# Shaping a minibinder for a Sphingomonas uracil-DNA glycosylase-like protein

Our target was a uracil-DNA glycosylase-like domain-containing protein from Sphingomonas, possibly just one domain of it: MAGDTHTSDAREAAALLSWWIESGVDVAIGEEPRDWRRRPPPAQAEALMQSVTTENEAIPADFVAFRSWLEESTDLPLSASAARRVLPRGEAGAEIMLMTDVASSEDDGEPIGGEAWLLTKRMLAAIGFSADQAYLANLSCFSSPGTSLGGADLERCVEIARQHIALVAPKRLVLFGDGPSRAFLGGTVTQRRNKIHKVEGARTIATFAPRWLLQRPADKALAWRDLLLLMEE

We began with this 75-residue minibinder: RDREEAREALEEAIDFPIEAVASPYDDEDLREARRLLEEKAEEIMESGDFSPEAIFRALKDAMDEFERRRREARR

A model of the two together, with the target as the first chain:
């Protein structure tokens, strides 16, 4: 019984379009006016809401200030929840940056931890990088298994992550998993792997997250090819 | 330079390519892949070029040779 399932690009394209709309990347044709049933609140209330939103949009432009902001801010998506804050690890100017979606409970407070981190180190070593040469970050600064990240919160996380990547200024960027792949490349790993992209000036690939590879070892062959592609000129 | 650190890094570096070829799994195939990778690692140790470019190219060459031999053996 041949279990050879090469998923057609049409099915993946459909999934991409659905994600794209769901993620709030909806540039509706004509940018039609919003529904009038969403009556604008009184001017004073509207000004207060806009003021809060404006403060929520000031992302530091300096790396040190940015890192302090990630550690202290209550303006981040999900910062008001009971979610655990997960901080990036590494130095600005790192040769390679690794971006994941959200830390799992098995990461124990790290961007990538436990068995997934051990696998990640072997993956880095295979392309000639030590752990100290990598910068680790999540798309979401908070870990919350019961909280979905979407709409305006996701858009804010992407905005913050773009500045993060720009401030680290890595030569190479690895997007681990469908979350970062959709956020930056508009499609799943399956749709976006096996080619080079450019994100904030970094030579970029999308590939399978290490935690996925622990569960699906057969996909390691694909990840290996993606890593080799990243290193090619 | 610090040969022990370099050797440990190369031993770690070959583990992932090995994991990537583990399916289908044959002990003889794994020994052959490891032998080819270790041969390249020794060449790196002799050259002293531990740049990412040197390492990834050596490991890629070993795995390409392994795959070539596997493909020929299936004919």
């Amino acid at each position: 019984m041949a279990g050879d399932t090469h998923t057609s690009d049409a099915r993946e394209a459909a999934a991409l379009l659905s994600w794209w709309i769901e993620s709030g990347v909806d540039v509706a044709i004509g940018e039609e006016p919003r529904d009038w049933r969403r009556r604008p609140p009184p001017a004073q209330a509207e000004a207060l809401m806009q003021s809060v939103t404006t403060e929520n949009e000031a992302i530091p432009a300096d790396f040190v200030a940015f890192r302090s902001w990630l550690e202290e801010s209550t303006d981040l998506p999900l910062s008001a929840s009971a979610a655990r804050r997960v901080l990036p690890r590494g130095e600005a100017g790192a040769e390679i940056m690794l971006m994941t979606d959200v830390a799992s409970s098995e990461d124990d407070g790290e961007p990538i931890g436990g068995e997934a981190w051990l696998l990640t180190k072997r993956m880095l070593a295979a392309i000639g990088f030590s752990a100290d040469q990598a910068y680790l970050a999540n798309l979401s600064c908070f870990s919350s298994p019961g909280t979905s990240l979407g709409g305006a919160d996701l858009e804010r996380c992407v905005e913050i992550a773009r500045q993060h990547i720009a401030l680290v200024a890595p030569k190479r960027l690895v997007l681990f998993g469908d979350g970062p792949s959709r956020a930056f490349l508009g499609g799943t790993v399956t749709q976006r792997r096996n080619k080079i992209h450019k994100v904030e000036g970094a030579r970029t690939i999308a590939t399978f997250a290490p935690r996925w590879l622990l569960q699906r070892p057969a996909d390691k062959a694909l990840a290996w090819r993606d890593l080799l592609l990243l290193m090619e000129e | 330079r610090d040969r022990e650190e370099a050797r440990e890094a190369l031993e770690e570096a070959i583990d992932f390519p090995i994991e990537a070829v583990a399916s289908p799994y044959d002990d003889e195939d794994l020994r052959e892949a490891r032998r080819l990778l270790e041969e390249k690692a020794e060449e790196i140790m002799e050259s002293g070029d531990f740049s990412p470019e040197a390492i990834f190219r050596a490991l890629k060459d070993a795995m390409d040779e392994f795959e070539r031999r596997r493909r020929e053996a299936r004919r």

The site brought together two helical stretches of the target, around L119 to I127 and K220 to E232, and the loop residues G128 and F129. Nonpolar side chains such as A126, W224 and M231 lay alongside the positively charged R122 and K220. The binder met this surface with its first and third helices.

Every structure and effect here was computed, and no binding was ever measured. Each variant was built on, and compared with, the best design so far, which we'll call the working design.

## 1. D15E

With D15E, predicted affinity was much higher. This first-helix residue rested against target R122 both before and after, while binder F16 lost touch with target A126. Glutamate keeps the negative charge and adds a methylene, so perhaps it lay more comfortably along the arginine, though the contacts alone didn't explain so large a gain. This became the working design.

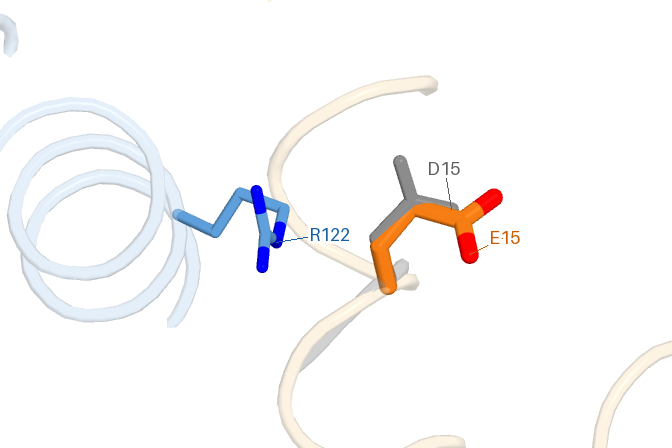
D15E beside target R122, with the old side chain in gray, the new one in orange and the target in blue. In every panel, a dashed line is a polar contact in that particular model; a bond that most other predictions lack is treated as absent in the text.

## 2. E15M

E15M gave a far poorer predicted binder. Methionine still touched target R122, as glutamate had. It is long but uncharged, which suggests that reach was useful here only together with a negative charge. E15 stayed.

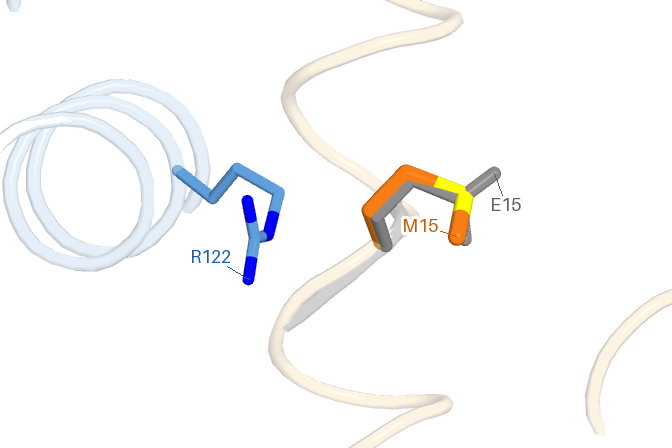
E15M beside target R122.

## 3. F16V

F16V was predicted to be very harmful. From the first helix, the phenylalanine had spanned both target stretches, touching L119, R122 and M123 on one and K220, A223, W224 and L227 on the other. With valine, the binder could not be placed reliably. Presumably the small, branched side chain couldn't fill the ring's space.

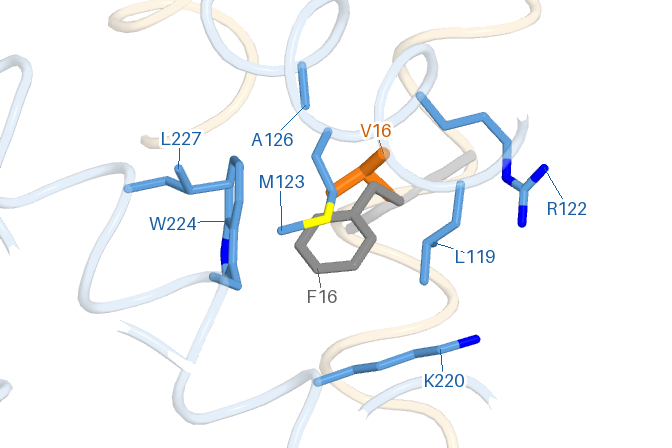
F16V laid onto the earlier pose, among target L119, R122, M123, A126, K220, W224 and L227.

## 4. P52W/F56E

In the third helix, P52W/F56E was predicted to destabilize the complex severely. Binder P52 had sat against the target loop at G128 and F129, and binder F56 against target I127, M231 and E232. The variant's placement was too uncertain to read new contacts. Tryptophan may have crowded the loop, or glutamate may have suited its nonpolar and acidic neighbors poorly; we can't separate the two.

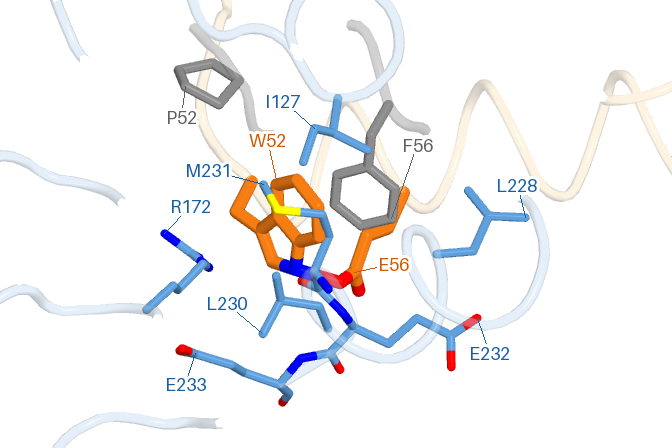
P52W/F56E laid onto the earlier pose, near target I127, R172, L228, M231 and E232.

## 5. A13V/E19Q

Predicted binding was sharply reduced by A13V/E19Q, both in the first helix. Valine kept alanine's contact with target A125. Binder E19 had formed salt bridges with target R122 and K220, whereas glutamine offered only a hydrogen bond to K220. The binder shifted, its E12 and E67 forming new salt bridges to target R122 and R225, respectively. The lost charge, the extra bulk at position 13, or both could have been responsible.

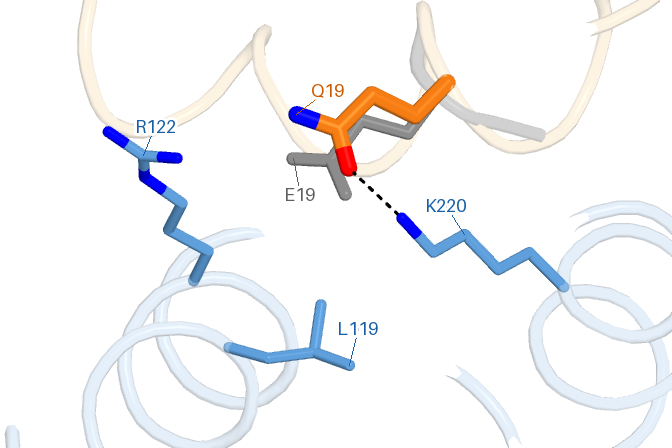
E19Q with target L119, R122 and K220.

## 6. P17L

P17L was predicted to be harmless. Leucine lay against target A126 and W224, just as this first-helix proline had. Nearby contacts were traded: binder A13 and F16 gained target A126, for example, while binder A20 lost target W224. The position seemed to have room for a larger nonpolar residue, but with no clear gain, P17 stayed.

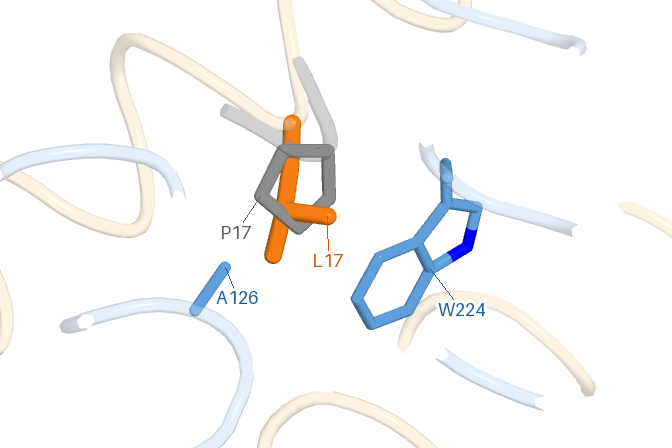
P17L with target A126 and W224.

## 7. P17L/A20V

P17L/A20V left predicted binding essentially unchanged. Leucine again kept proline's partners. A turn along the helix, valine retained alanine's contacts with target K220 and W224 and also reached A221. Other contacts came and went, including a loss between binder E15 and target R122, so gains and losses may have cancelled. The pair was not kept.

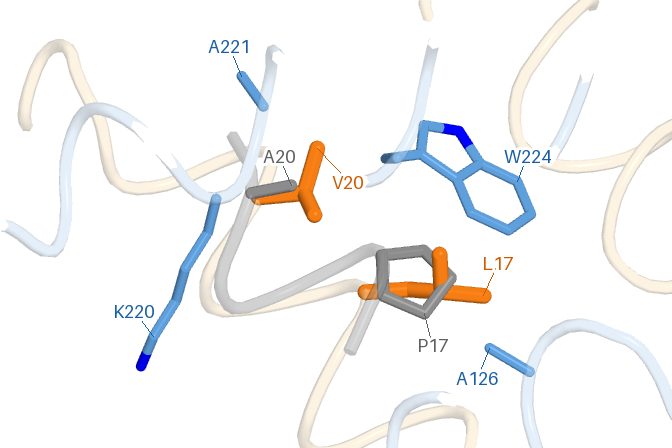
P17L/A20V with target A126, K220, A221 and W224.

## 8. E53L/K60L

Predicted affinity was much lower with E53L/K60L, in the third helix. Binder E53 had made a salt bridge to target R172, and its replacement found no lasting partner. At position 60, leucine touched target L228 as lysine had. Losing the bridge is one possible cause, and putting greasy residues where charged ones could meet water is another. Neither change was tested alone.

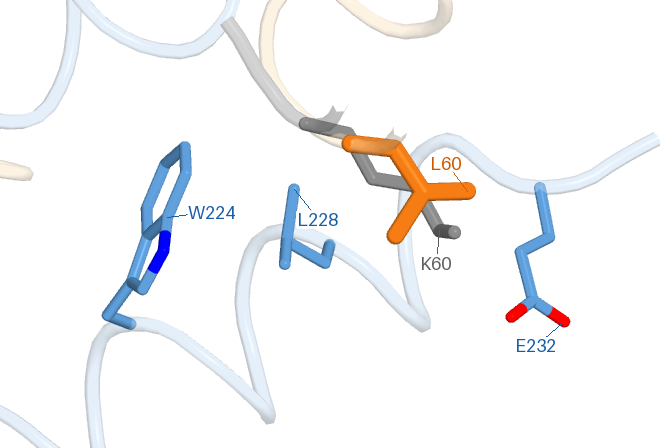
K60L with target W224, L228 and E232.

## 9. E12D/E19D

Shortening two first-helix acids with E12D/E19D made little difference to predicted affinity. Binder E12 had lain against target K121, R122 and A125, while aspartate only grazed the latter two. Binder D19 kept the salt bridge to target K220 but lost the one to R122. Set beside variant 5, this hints that pairing with K220 mattered more. Both glutamates stayed.

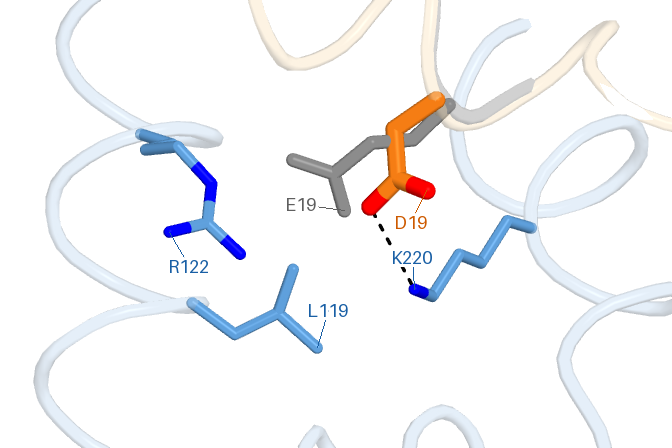
E19D with target L119, R122 and K220.

## 10. A20V/S23P

A20V/S23P made a better predicted binder. Valine once more added target A221 to the contacts with K220 and W224. Binder position 23, in a loop, had no persistent target contact as either serine or proline. Valine may have filled space and proline may have stiffened the loop, but valine had brought no net gain alongside P17L, and we can't credit either alone. Both entered the working design, joining E15.

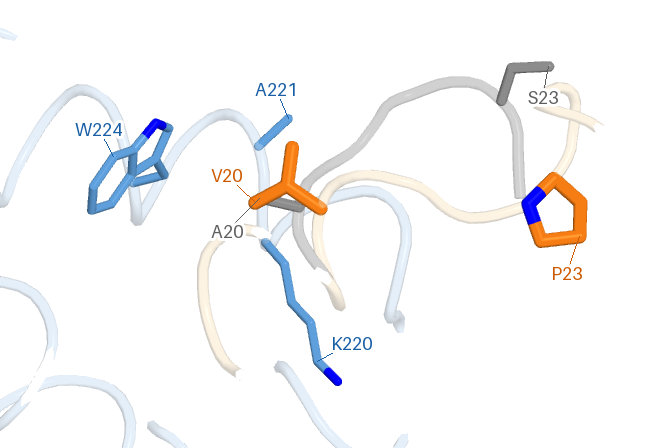
A20V/S23P with target K220, A221 and W224.

## 11. P52Y

With P52Y, predicted binding was reduced. Tyrosine kept proline's contacts with target G128 and F129, reached M231 and R172, and hydrogen-bonded to that arginine. Meanwhile, binder F56 lost target E232. So added contacts were no guarantee of a better prediction. Perhaps proline's compact, rigid shape suited this end of the third helix.

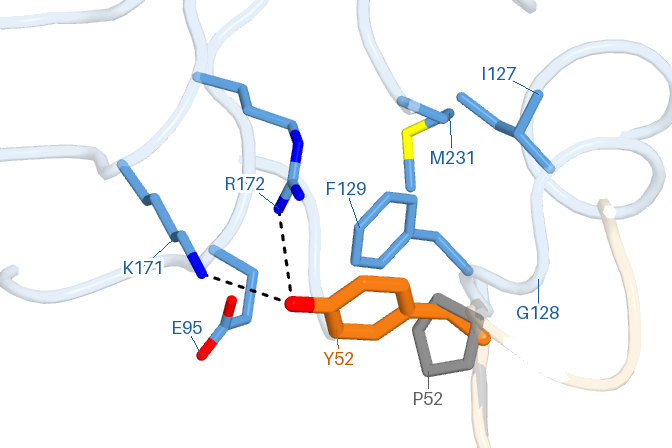
P52Y near target I127, G128, F129, R172 and M231.

## 12. E11A

E11A was predicted to be neutral. Neither side chain engaged the target steadily from this first-helix position, so the charge was probably dispensable. The working design kept E11.

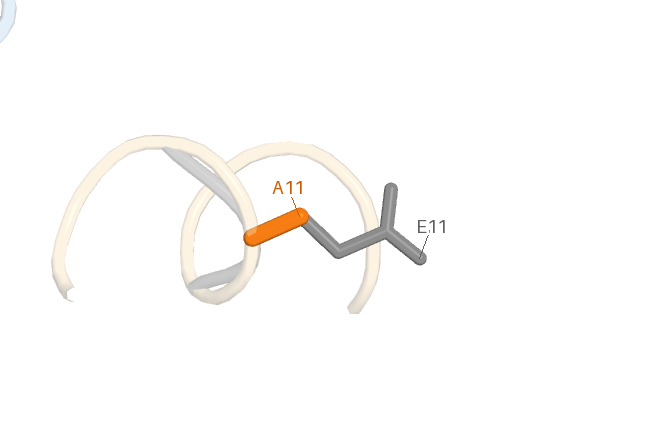
E11A, with no target residue near enough to draw.

## 13. V21L

Predicted affinity stayed about level with V21L, which was not adopted. This binder loop residue had no regular target partner before or after. Binder F16, P17 and L59 each gave up some contact, apparently at little cost.

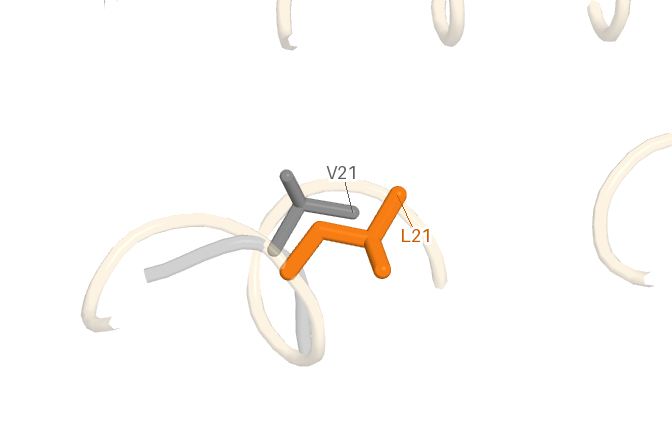
V21L, with no target residue within drawing range.

## 14. R75Q

R75Q was likewise predicted to be harmless. The binder's last residue made no sustained contact as arginine or glutamine, which probably explains the indifference. R75 remained.

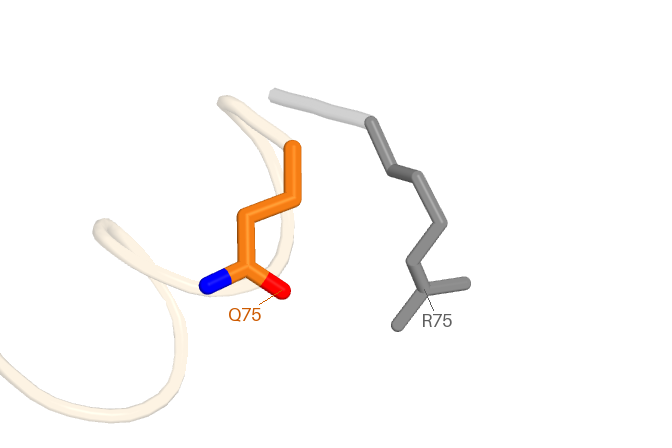
R75Q, with no target residue close enough to show.

## 15. P17A/V20F

P17A/V20F was predicted to destabilize the complex greatly. Both original residues had touched target W224, with binder P17 also meeting target A126, and binder V20 meeting target K220 and A221. No dependable binding arrangement emerged for the variant. Alanine may have left a gap, phenylalanine may have been too large, or both.

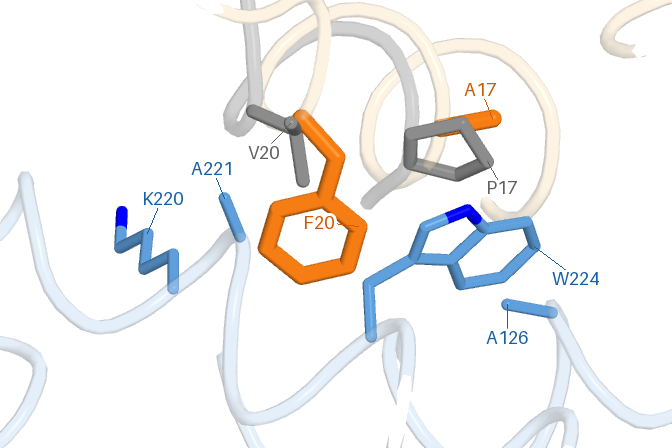
P17A/V20F laid onto the earlier pose, with target A126, K220, A221 and W224.

## 16. I55V

After I55V, predicted binding was about the same. Both side chains reached from the third helix to target G128, so isoleucine's extra carbon seemed unnecessary. The change was not carried forward.

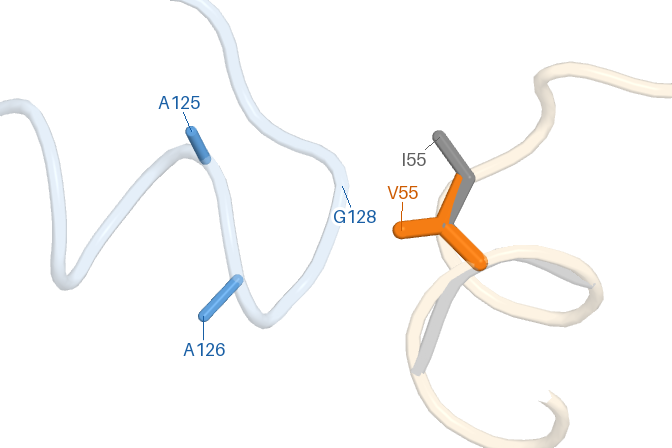
I55V with target A125, A126 and G128.

## 17. P17G/E38R

P17G/E38R produced a much poorer predicted binder. Glycine lost proline's contacts with target A126 and W224, and binder F16 lost target K220. Position 38, in the binder's second helix, had no consistent target contact in either form. Glycine's flexibility and missing side chain offer a plausible explanation, though the charge reversal could also have contributed.

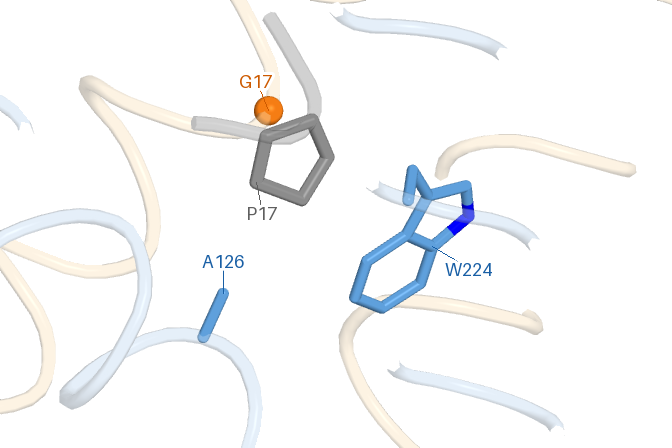
P17G with target A126 and W224.

## What the predictions favored

The best design was variant 10, carrying D15E/A20V/S23P, with far higher predicted affinity than the start and a confidently modelled interface.

Its sequence was: RDREEAREALEEAIEFPIEVVAPPYDDEDLREARRLLEEKAEEIMESGDFSPEAIFRALKDAMDEFERRRREARR

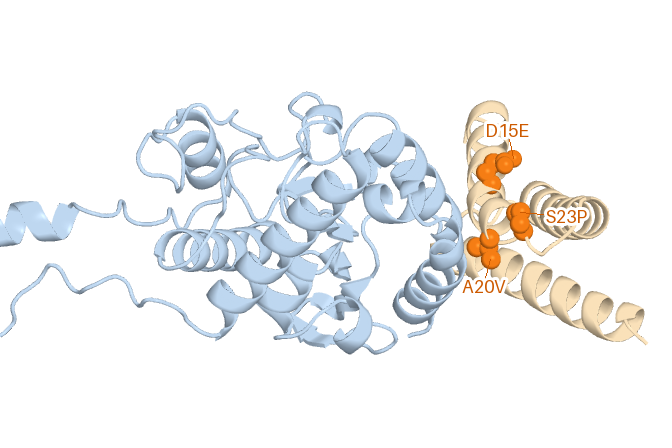
The whole final complex, with the target in pale blue, the binder in pale orange and the side chains that differ from the start as orange spheres.

So what did this target want? The predictions favored a large nonpolar side chain at binder position 16, where phenylalanine bridged both target stretches. Beside target W224, they favored moderate nonpolar residues: proline or leucine at 17, and valine at 20 together with a loop proline at 23. Facing target R122 and K220, they favored acids, specifically glutamate at 15, with either glutamate or aspartate tolerated at 19.

In the binder's third helix, the favored design kept compact P52 and a branched residue at 55 against the target loop. Binder F56 covered target I127 and M231, and binder L59 and M63, neither of them varied, met target W224.

The predictions argued against shrinking binder F16 to valine, removing the charge at 15, or putting a large aromatic at 52. With less certainty, because the changes came in pairs, they also disfavored a tiny residue at 17, a bulky one at 20, an acid at 56, leucines at 53 and 60, and valine at 13 with a neutral residue at 19.